# Mutating a minibinder against RNA polymerase subunit sigma-24

A tyrosine sits amid a helical surface of RNA polymerase subunit sigma-24 from Candidatus Magasanikbacteria, offering a ring to pack against and a hydroxyl for hydrogen bonding. Both helices of the starting 63-residue minibinder touch it.

Target sequence: MLSNESDLIRESQEGGNEAFGELYDEYIQKIYKFVYFKTHHKEVAEDLTSKAFIKAFEKIKSYDSRKASFSTWLYGIARNTVIDYYRTKKLNINVEDVWDLPAKNGLLEDVDNRMKLEEVGKHLKTLDVGQREIIIMRVWDDLSYKEIAQIMNKSEANCRMMYMRAVGKLKENVPFAVYVALLLNNLKN

Starting binder: MRRRSSRERRESRERLILIFEALRLLSEREKRGGDTEDEREAKILLYKLFKRNTREEVSRIEI

Predicted structure:
Amino acid sequence: MLSNESDLIRESQEGGNEAFGELYDEYIQKIYKFVYFKTHHKEVAEDLTSKAFIKAFEKIKSYDSRKASFSTWLYGIARNTVIDYYRTKKLNINVEDVWDLPAKNGLLEDVDNRMKLEEVGKHLKTLDVGQREIIIMRVWDDLSYKEIAQIMNKSEANCRMMYMRAVGKLKENVPFAVYVALLLNNLKN
Amino acid sequence: MRRRSSRERRESRERLILIFEALRLLSEREKRGGDTEDEREAKILLYKLFKRNTREEVSRIEI
């Protein structure tokens, strides 16, 4: 999170294109990874990420910080962009079935932490899409349940239950230390 | 991402600023009731340029 994010948002709402460019730079990789996990195609993810940022640019004047954080608002736009993509492609597939393993690089610097994330990543495809989304948002993106609830349009209680169900499914396939780490992650706000 | 030179970061930011300025101007023309072929073609070009910029920004990510 940028230390001056609220100032950049206000400047962007007033027509400051440089300020919006800084917000783009901060979020571009995060949003791309999020979209990639939902589409599993680099070129499609590049296209949908671009569309999401154009929509954000067009709508930023209506963004209300009292209703949601900027991060939550932007992820919501990205999620809806992916939904629209699948609807217009007329694919009769469950969006939940197109997930693949998350990117591992850039999150960890030491071997032990990389091994833990790699173990979780190997088994994400055994989860439904909602469970995968919650694991990714908690573990890789470090989002709160309040933020996740807003992104997914669900209650915080529901998101906590979905997280715990996802962890329960992973328990069978990950080292015990990884399972304990995932349980402890549930206790964060 | 932190591997870009100062020159590369400046050039990328300048491109973003220009793309966003053009998008804003296009939006103002559309509000005035413009639905010309010229405006449609401009929008397509701007989307292509922005998508190219996005591709450049994310090409450094290992997946």

All structures here are predicted, and every statement about binding is computed from their interfaces rather than measured.

That tyrosine is target Tyr24. Mutations are always in the binder, and each variant is built on and compared with the reference, the best design so far.

## Arginine 13 to isoleucine, serine 27 to lysine, isoleucine 63 to phenylalanine

Initially, Arg13 rests against target Glu18, Ser27 has no steady partner, and Ile63, in the terminal loop, touches target Tyr32 and Tyr36.

The variant ranks higher and becomes the reference. In a shifted pose, Ile13 meets target Glu22 and Asp25, Lys27 grazes Glu58, and Phe63 adds target Lys33 and Phe37 to its contacts. A ring plausibly covers this aromatic patch better, though its contribution is not isolated.

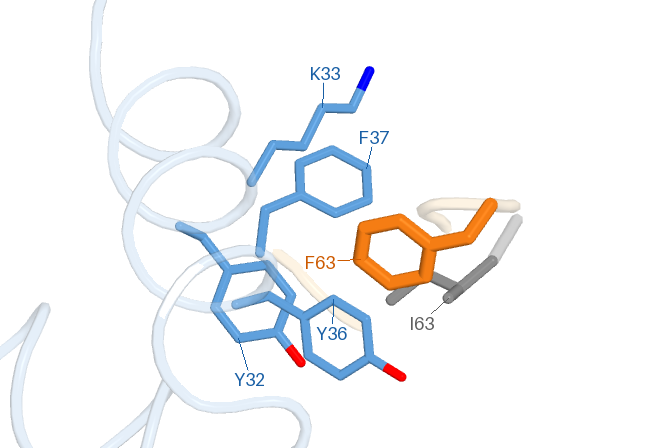
Isoleucine 63 (gray) to phenylalanine (orange), with target Tyr32, Lys33, Tyr36 and Phe37 in blue. Each close-up shows one of several predicted models, with close polar atoms joined by dashes; the description keeps to bonds found in a majority of the models.

## Arginine 3 to glutamate, valine 58 to threonine

Loop residue Arg3 makes no lasting contact, while Val58 in helix 2 lies against target Ile28 and Tyr32.

Predicted binding is reduced. Thr58 keeps both neighbors, but its hydroxyl may suit them less than a methyl does. Glu3 finds no partner, although the charge reversal could also matter.

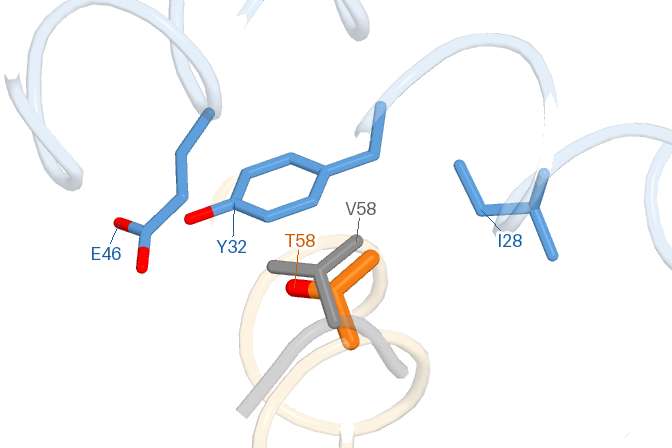
Valine 58 to threonine, beside target Ile28, Tyr32 and Glu46.

## Leucine 16 to alanine, phenylalanine 20 to leucine

In helix 1, Leu16 touches target Gly21 and Tyr24, and binder Phe20 touches target Asn17, Phe20 and Phe57.

This pair is computed to be favorable and is carried forward. Ala16 retains target Tyr24, while Leu20 fits against target Phe20, Ile54 and Phe57. Smaller side chains may let the helix settle better: the pose moves, and binder Lys27 gains a salt bridge to target Glu58.

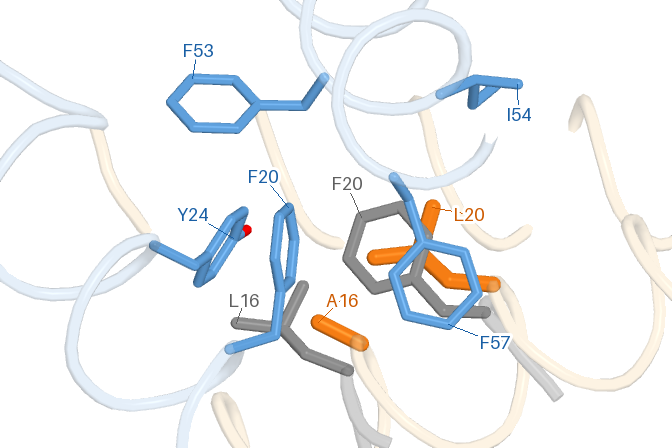
Phenylalanine 20 to leucine and leucine 16 to alanine, with target Phe20, Tyr24, Ile54 and Phe57.

## Isoleucine 13 to leucine, phenylalanine 50 to aspartate

Ile13 now contacts target Gly21 and Asp25. Phe50, in helix 2, nestles among target Tyr24, Ser50, Phe53 and Ile54.

The variant ranks far lower, and the binder cannot be placed reliably. A likely cause is the carboxylate, which is costly to bury in a largely hydrophobic pocket.

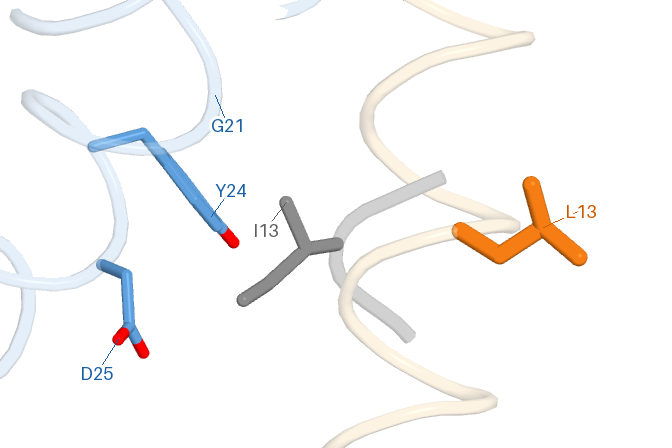
Isoleucine 13 to leucine, near target Gly21, Tyr24 and Asp25.

## Isoleucine 13 to arginine, asparagine 53 to isoleucine, phenylalanine 63 to valine

Ile13 lies on target Gly21 and Asp25, Asn53 hydrogen-bonds to target Tyr24, and Phe63 covers the patch around target Tyr36.

Together these underperform in silico. Arg13 forms a salt bridge with target Asp25, but binder Arg9 loses its own. Ile53 only brushes the tyrosine, and Val63 has no steady contact. The losses apparently outweigh the gain.

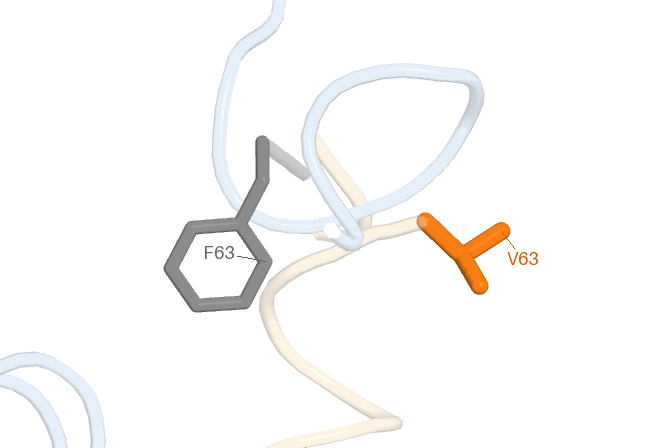
Phenylalanine 63 to valine, with no target residue close enough to draw.

## Glutamate 21 to leucine, lysine 51 to glutamate

Glu21 skims target Asn17 and Phe57, and binder Lys51 forms a salt bridge with target Asp47.

Predicted binding is greatly reduced. Leu21 packs against target Asn17, while Glu51 puts negative charge beside Asp47. Replacing attraction with repulsion is the likeliest explanation.

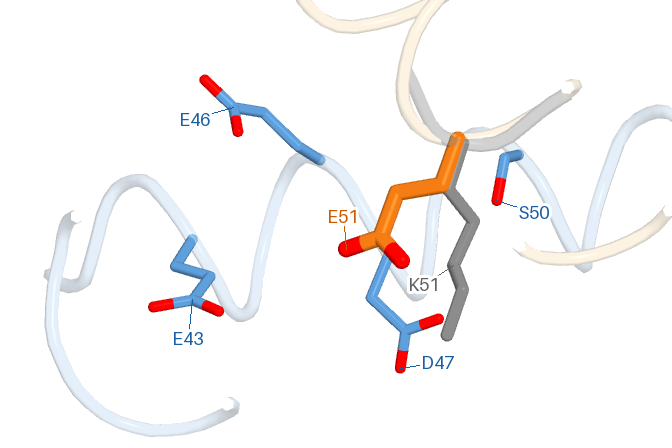
Lysine 51 to glutamate, with target Glu43, Glu46, Asp47 and Ser50.

## Phenylalanine 50 to asparagine, threonine 54 to arginine, phenylalanine 63 to methionine

Phe50 fills the pocket beside target Tyr24, and Phe63 covers the aromatic patch. Thr54 touches target Glu46 and Thr49 and hydrogen-bonds to Ser50.

A much weaker binder is expected, and no trustworthy pose emerges. Losing both rings and crowding a small residue's space with arginine could each contribute.

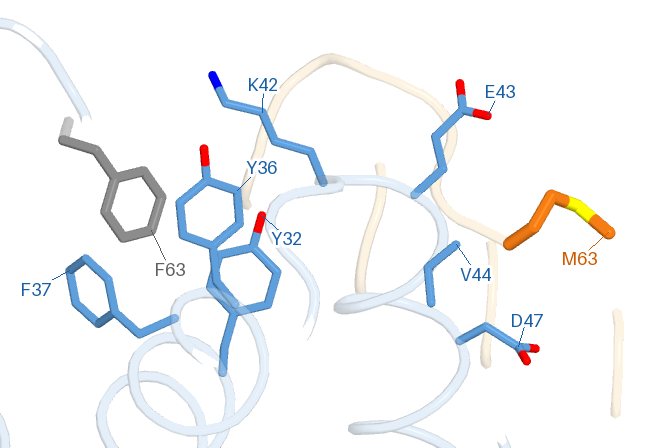
Phenylalanine 63 to methionine, near target Tyr32, Tyr36, Phe37 and Lys42.

## Alanine 16 to lysine, lysine 27 to glutamate

Ala16 sits against target Tyr24, and Lys27 pairs with target Glu58.

The combination is computed to be strongly unfavorable, leaving the binder's placement uncertain. Lysine may be too long for alanine's space, and Glu27 would face a like charge.

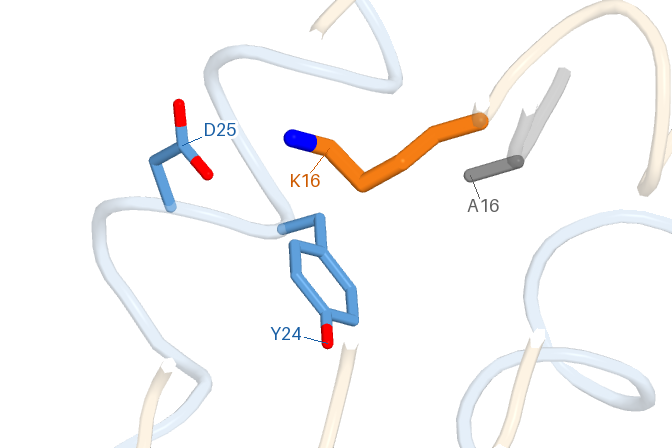
Alanine 16 to lysine, beside target Tyr24 and Asp25.

## Isoleucine 17 to tyrosine, phenylalanine 50 to valine

Ile17 touches target Asn17 and Gly21, while Phe50 reaches target Tyr24 and Phe53 in its pocket.

This variant falls far below the reference in rank and has no dependable pose. Valine is hydrophobic but probably too short for the pocket, and tyrosine may crowd helix 1.

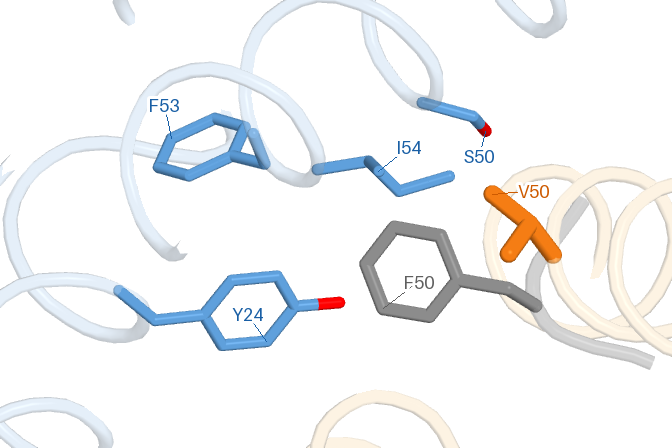
Phenylalanine 50 to valine, among target Tyr24, Ser50, Phe53 and Ile54.

## Lysine 27 to arginine, lysine 51 to asparagine, threonine 54 to serine

The binder's lysines pair with target Glu58 and Asp47 respectively, and Thr54 hydrogen-bonds to target Ser50.

Predicted binding drops sharply, with no reliable contacts to explain it. Chemically, Arg27 preserves the charge, so suspicion falls on the lost charge at 51 and the lost methyl at 54.

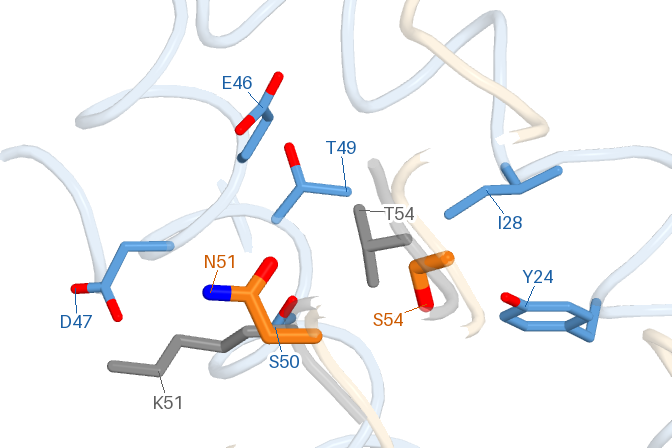
Threonine 54 to serine and lysine 51 to asparagine, with target Glu46, Asp47, Thr49 and Ser50.

## Isoleucine 17 to valine, threonine 54 to valine

Ile17 contacts target Asn17 and Gly21. Thr54 lies against target Glu46 and Thr49, hydrogen-bonded to Ser50.

The variant outperforms the reference in silico and replaces it. Val17 keeps target Asn17, and Val54 packs against target Ile28, Thr49 and Ser50 in a shifted pose. Valine resembles threonine in shape, and its nonpolar packing may more than repay the lost hydrogen bonds, including that from binder Asn53 to target Tyr24. Trimming position 17 may also help.

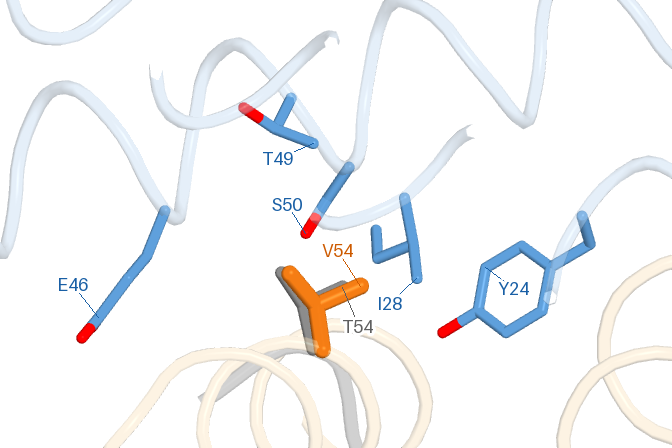
Threonine 54 to valine, with target Tyr24, Ile28, Thr49 and Ser50.

## Alanine 16 to leucine, arginine 55 to histidine

Ala16 touches target Tyr24, and Arg55 in helix 2 makes a salt bridge with target Glu46.

The pair ranks much lower. His55, shorter and mostly neutral, offers a hydrogen bond in place of the salt bridge. Leu16 still touches the tyrosine, but its bulk may displace helix 1, since binder Ile13 leaves target Asp25 and binder Glu14 nears target Glu18.

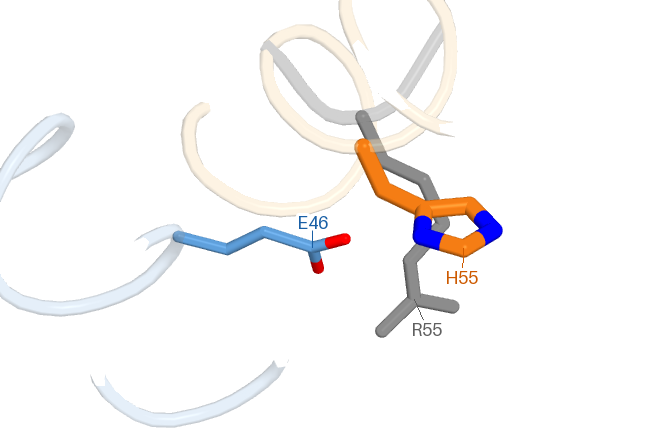
Arginine 55 to histidine, beside target Glu46.

## Arginine 24 to glutamine, phenylalanine 63 to valine

Arg24 in helix 1 leans on target Phe57, and Phe63 on target Tyr32, Lys33 and Tyr36.

This variant is expected to be a weaker binder. Gln24 keeps its neighbor, but Val63 reaches only target Tyr36, again suggesting that this patch suits a broader side chain.

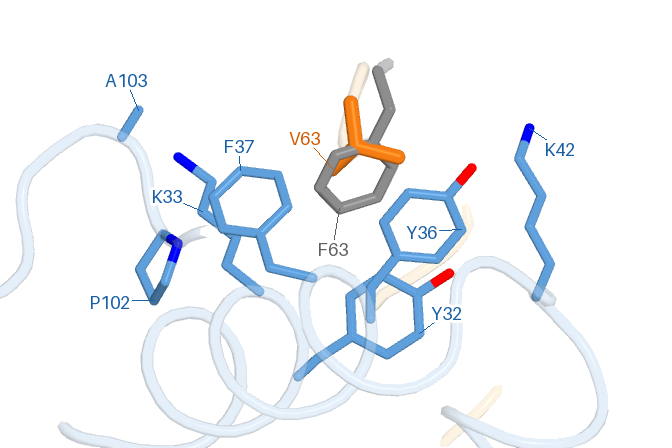
Phenylalanine 63 to valine, near target Tyr32, Lys33, Tyr36 and Phe37.

## Lysine 51 to threonine, phenylalanine 63 to tyrosine

Binder Lys51 pairs with target Asp47, while Phe63 rests on the aromatic patch.

The result is computed to be unfavorable. Thr51 hydrogen-bonds to target Ser50, and Tyr63 to target Tyr32. These bonds seem not to compensate for the lost salt bridge and the altered ring packing.

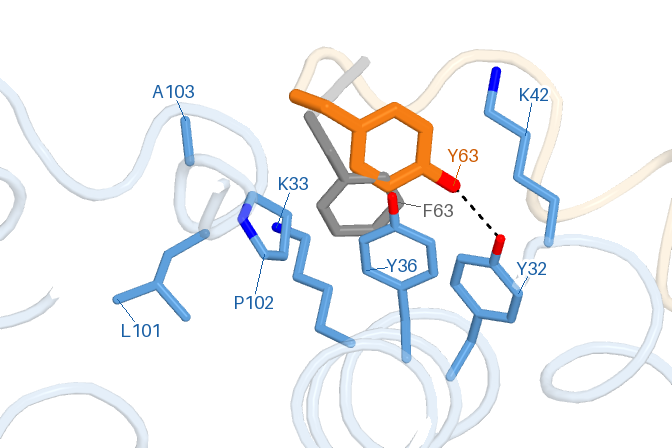
Phenylalanine 63 to tyrosine, with target Tyr32, Lys33, Tyr36 and Lys42.

## Valine 17 to isoleucine, phenylalanine 50 to tyrosine

Val17 touches target Asn17, and Phe50 contacts target Tyr24, Ser50, Phe53 and Ile54.

In silico, the variant underperforms by a wide margin. Ile17 regains target Gly21, but Tyr50 loses target Phe53, and binder Val54 leaves target Ile28 and Thr49. Because earlier references carry Ile17, the added hydroxyl is the stronger suspect.

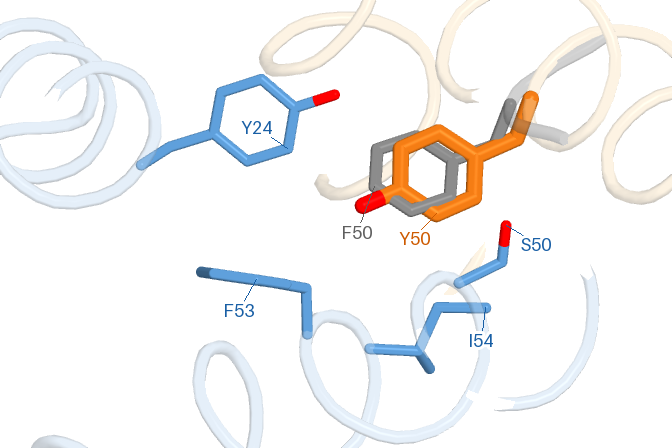
Phenylalanine 50 to tyrosine, among target Tyr24, Ser50, Phe53 and Ile54.

## Valine 17 to leucine, leucine 20 to arginine

Val17 meets target Asn17, and Leu20 sits against target Phe20, Ile54 and Phe57.

Predicted binding is severely reduced, and the pose is unresolved. Arginine would bring charge into a hydrophobic cluster, which probably costs more than the change at 17.

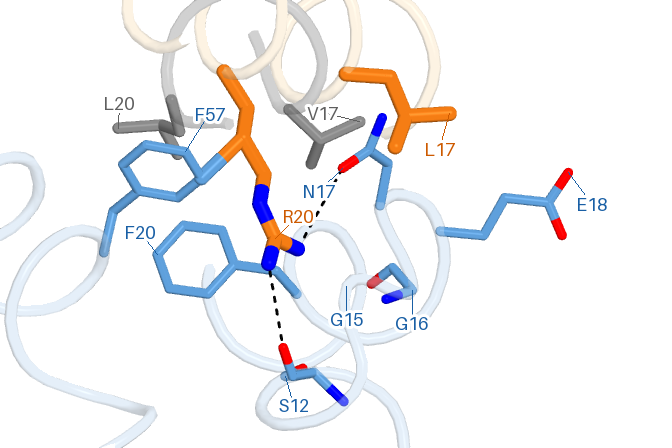
Leucine 20 to arginine and valine 17 to leucine, near target Asn17, Glu18, Phe20 and Phe57.

## Glutamate 21 to valine, aspartate 38 to alanine, glutamate 62 to lysine

Glu21 lightly touches target Asn17 and Phe57. Neither Asp38 in helix 2 nor Glu62 in the loop has a steady partner.

The variant ranks lower. Val21 packs against both neighbors, Ala38 stays unengaged, and Lys62 grazes target Asn189. These contacts do not explain the decline.

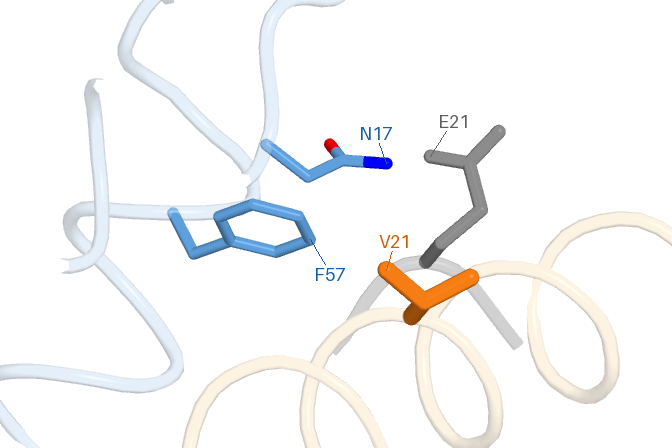
Glutamate 21 to valine, beside target Asn17 and Phe57.

## Lysine 51 to histidine, valine 54 to arginine

Binder Lys51 bridges to target Asp47, and Val54 is tucked against target Ile28, Thr49 and Ser50.

Far weaker binding is expected, with no credible placement of the binder. Histidine probably forfeits the salt bridge, and arginine is likely too large for valine's space.

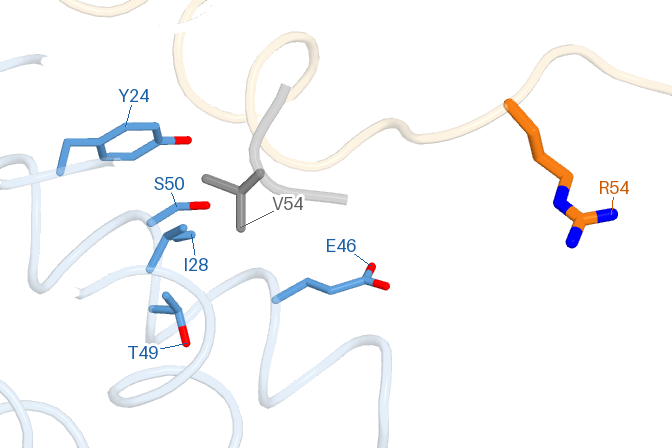
Valine 54 to arginine, with target Tyr24, Ile28, Thr49 and Ser50.

## The final design and what the target wants

The best design overall ranks far higher than the start. It is the reference that gains Val17 and Val54, and it also carries Ile13, Ala16, Leu20, Lys27 and Phe63.

Final binder: MRRRSSRERRESIERAVLILEALRLLKEREKRGGDTEDEREAKILLYKLFKRNVREEVSRIEF

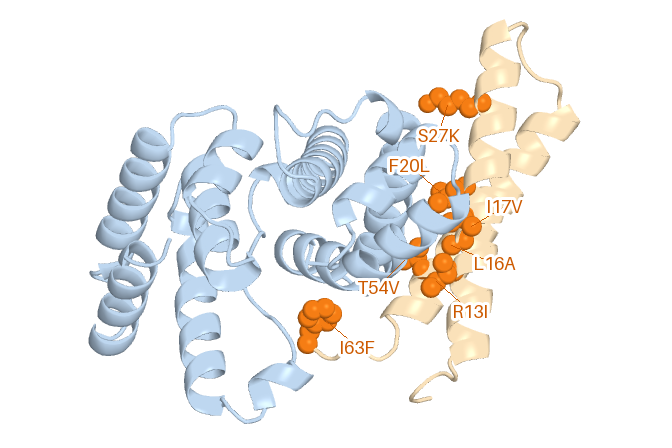
The final complex, with the target pale blue, the binder pale orange and side chains that differ from the start as orange spheres.

Every variant combines mutations, so preferences at single positions are inferences. The predictions favor a hydrophobic center: binder Phe50 in the pocket by target Tyr24 and Phe53, Leu20 against target Phe20, Ile54 and Phe57, and valines at 54 and 58 along target Ile28 and Tyr32. They also favor small side chains at binder positions 16 and 17, and phenylalanine at 63 over target Tyr32 and Tyr36.

Around this center they favor positive charge, with binder Arg9, Lys27, Lys51 and Arg55 facing target Asp25, Glu58, Asp47 and Glu46 respectively. On the same predictions, avoid charges or hydroxyls in the hydrophobic center, bulk at 16 and 54, smaller side chains at 50 and 63, and removing or reversing the charges that meet the target's acidic rim.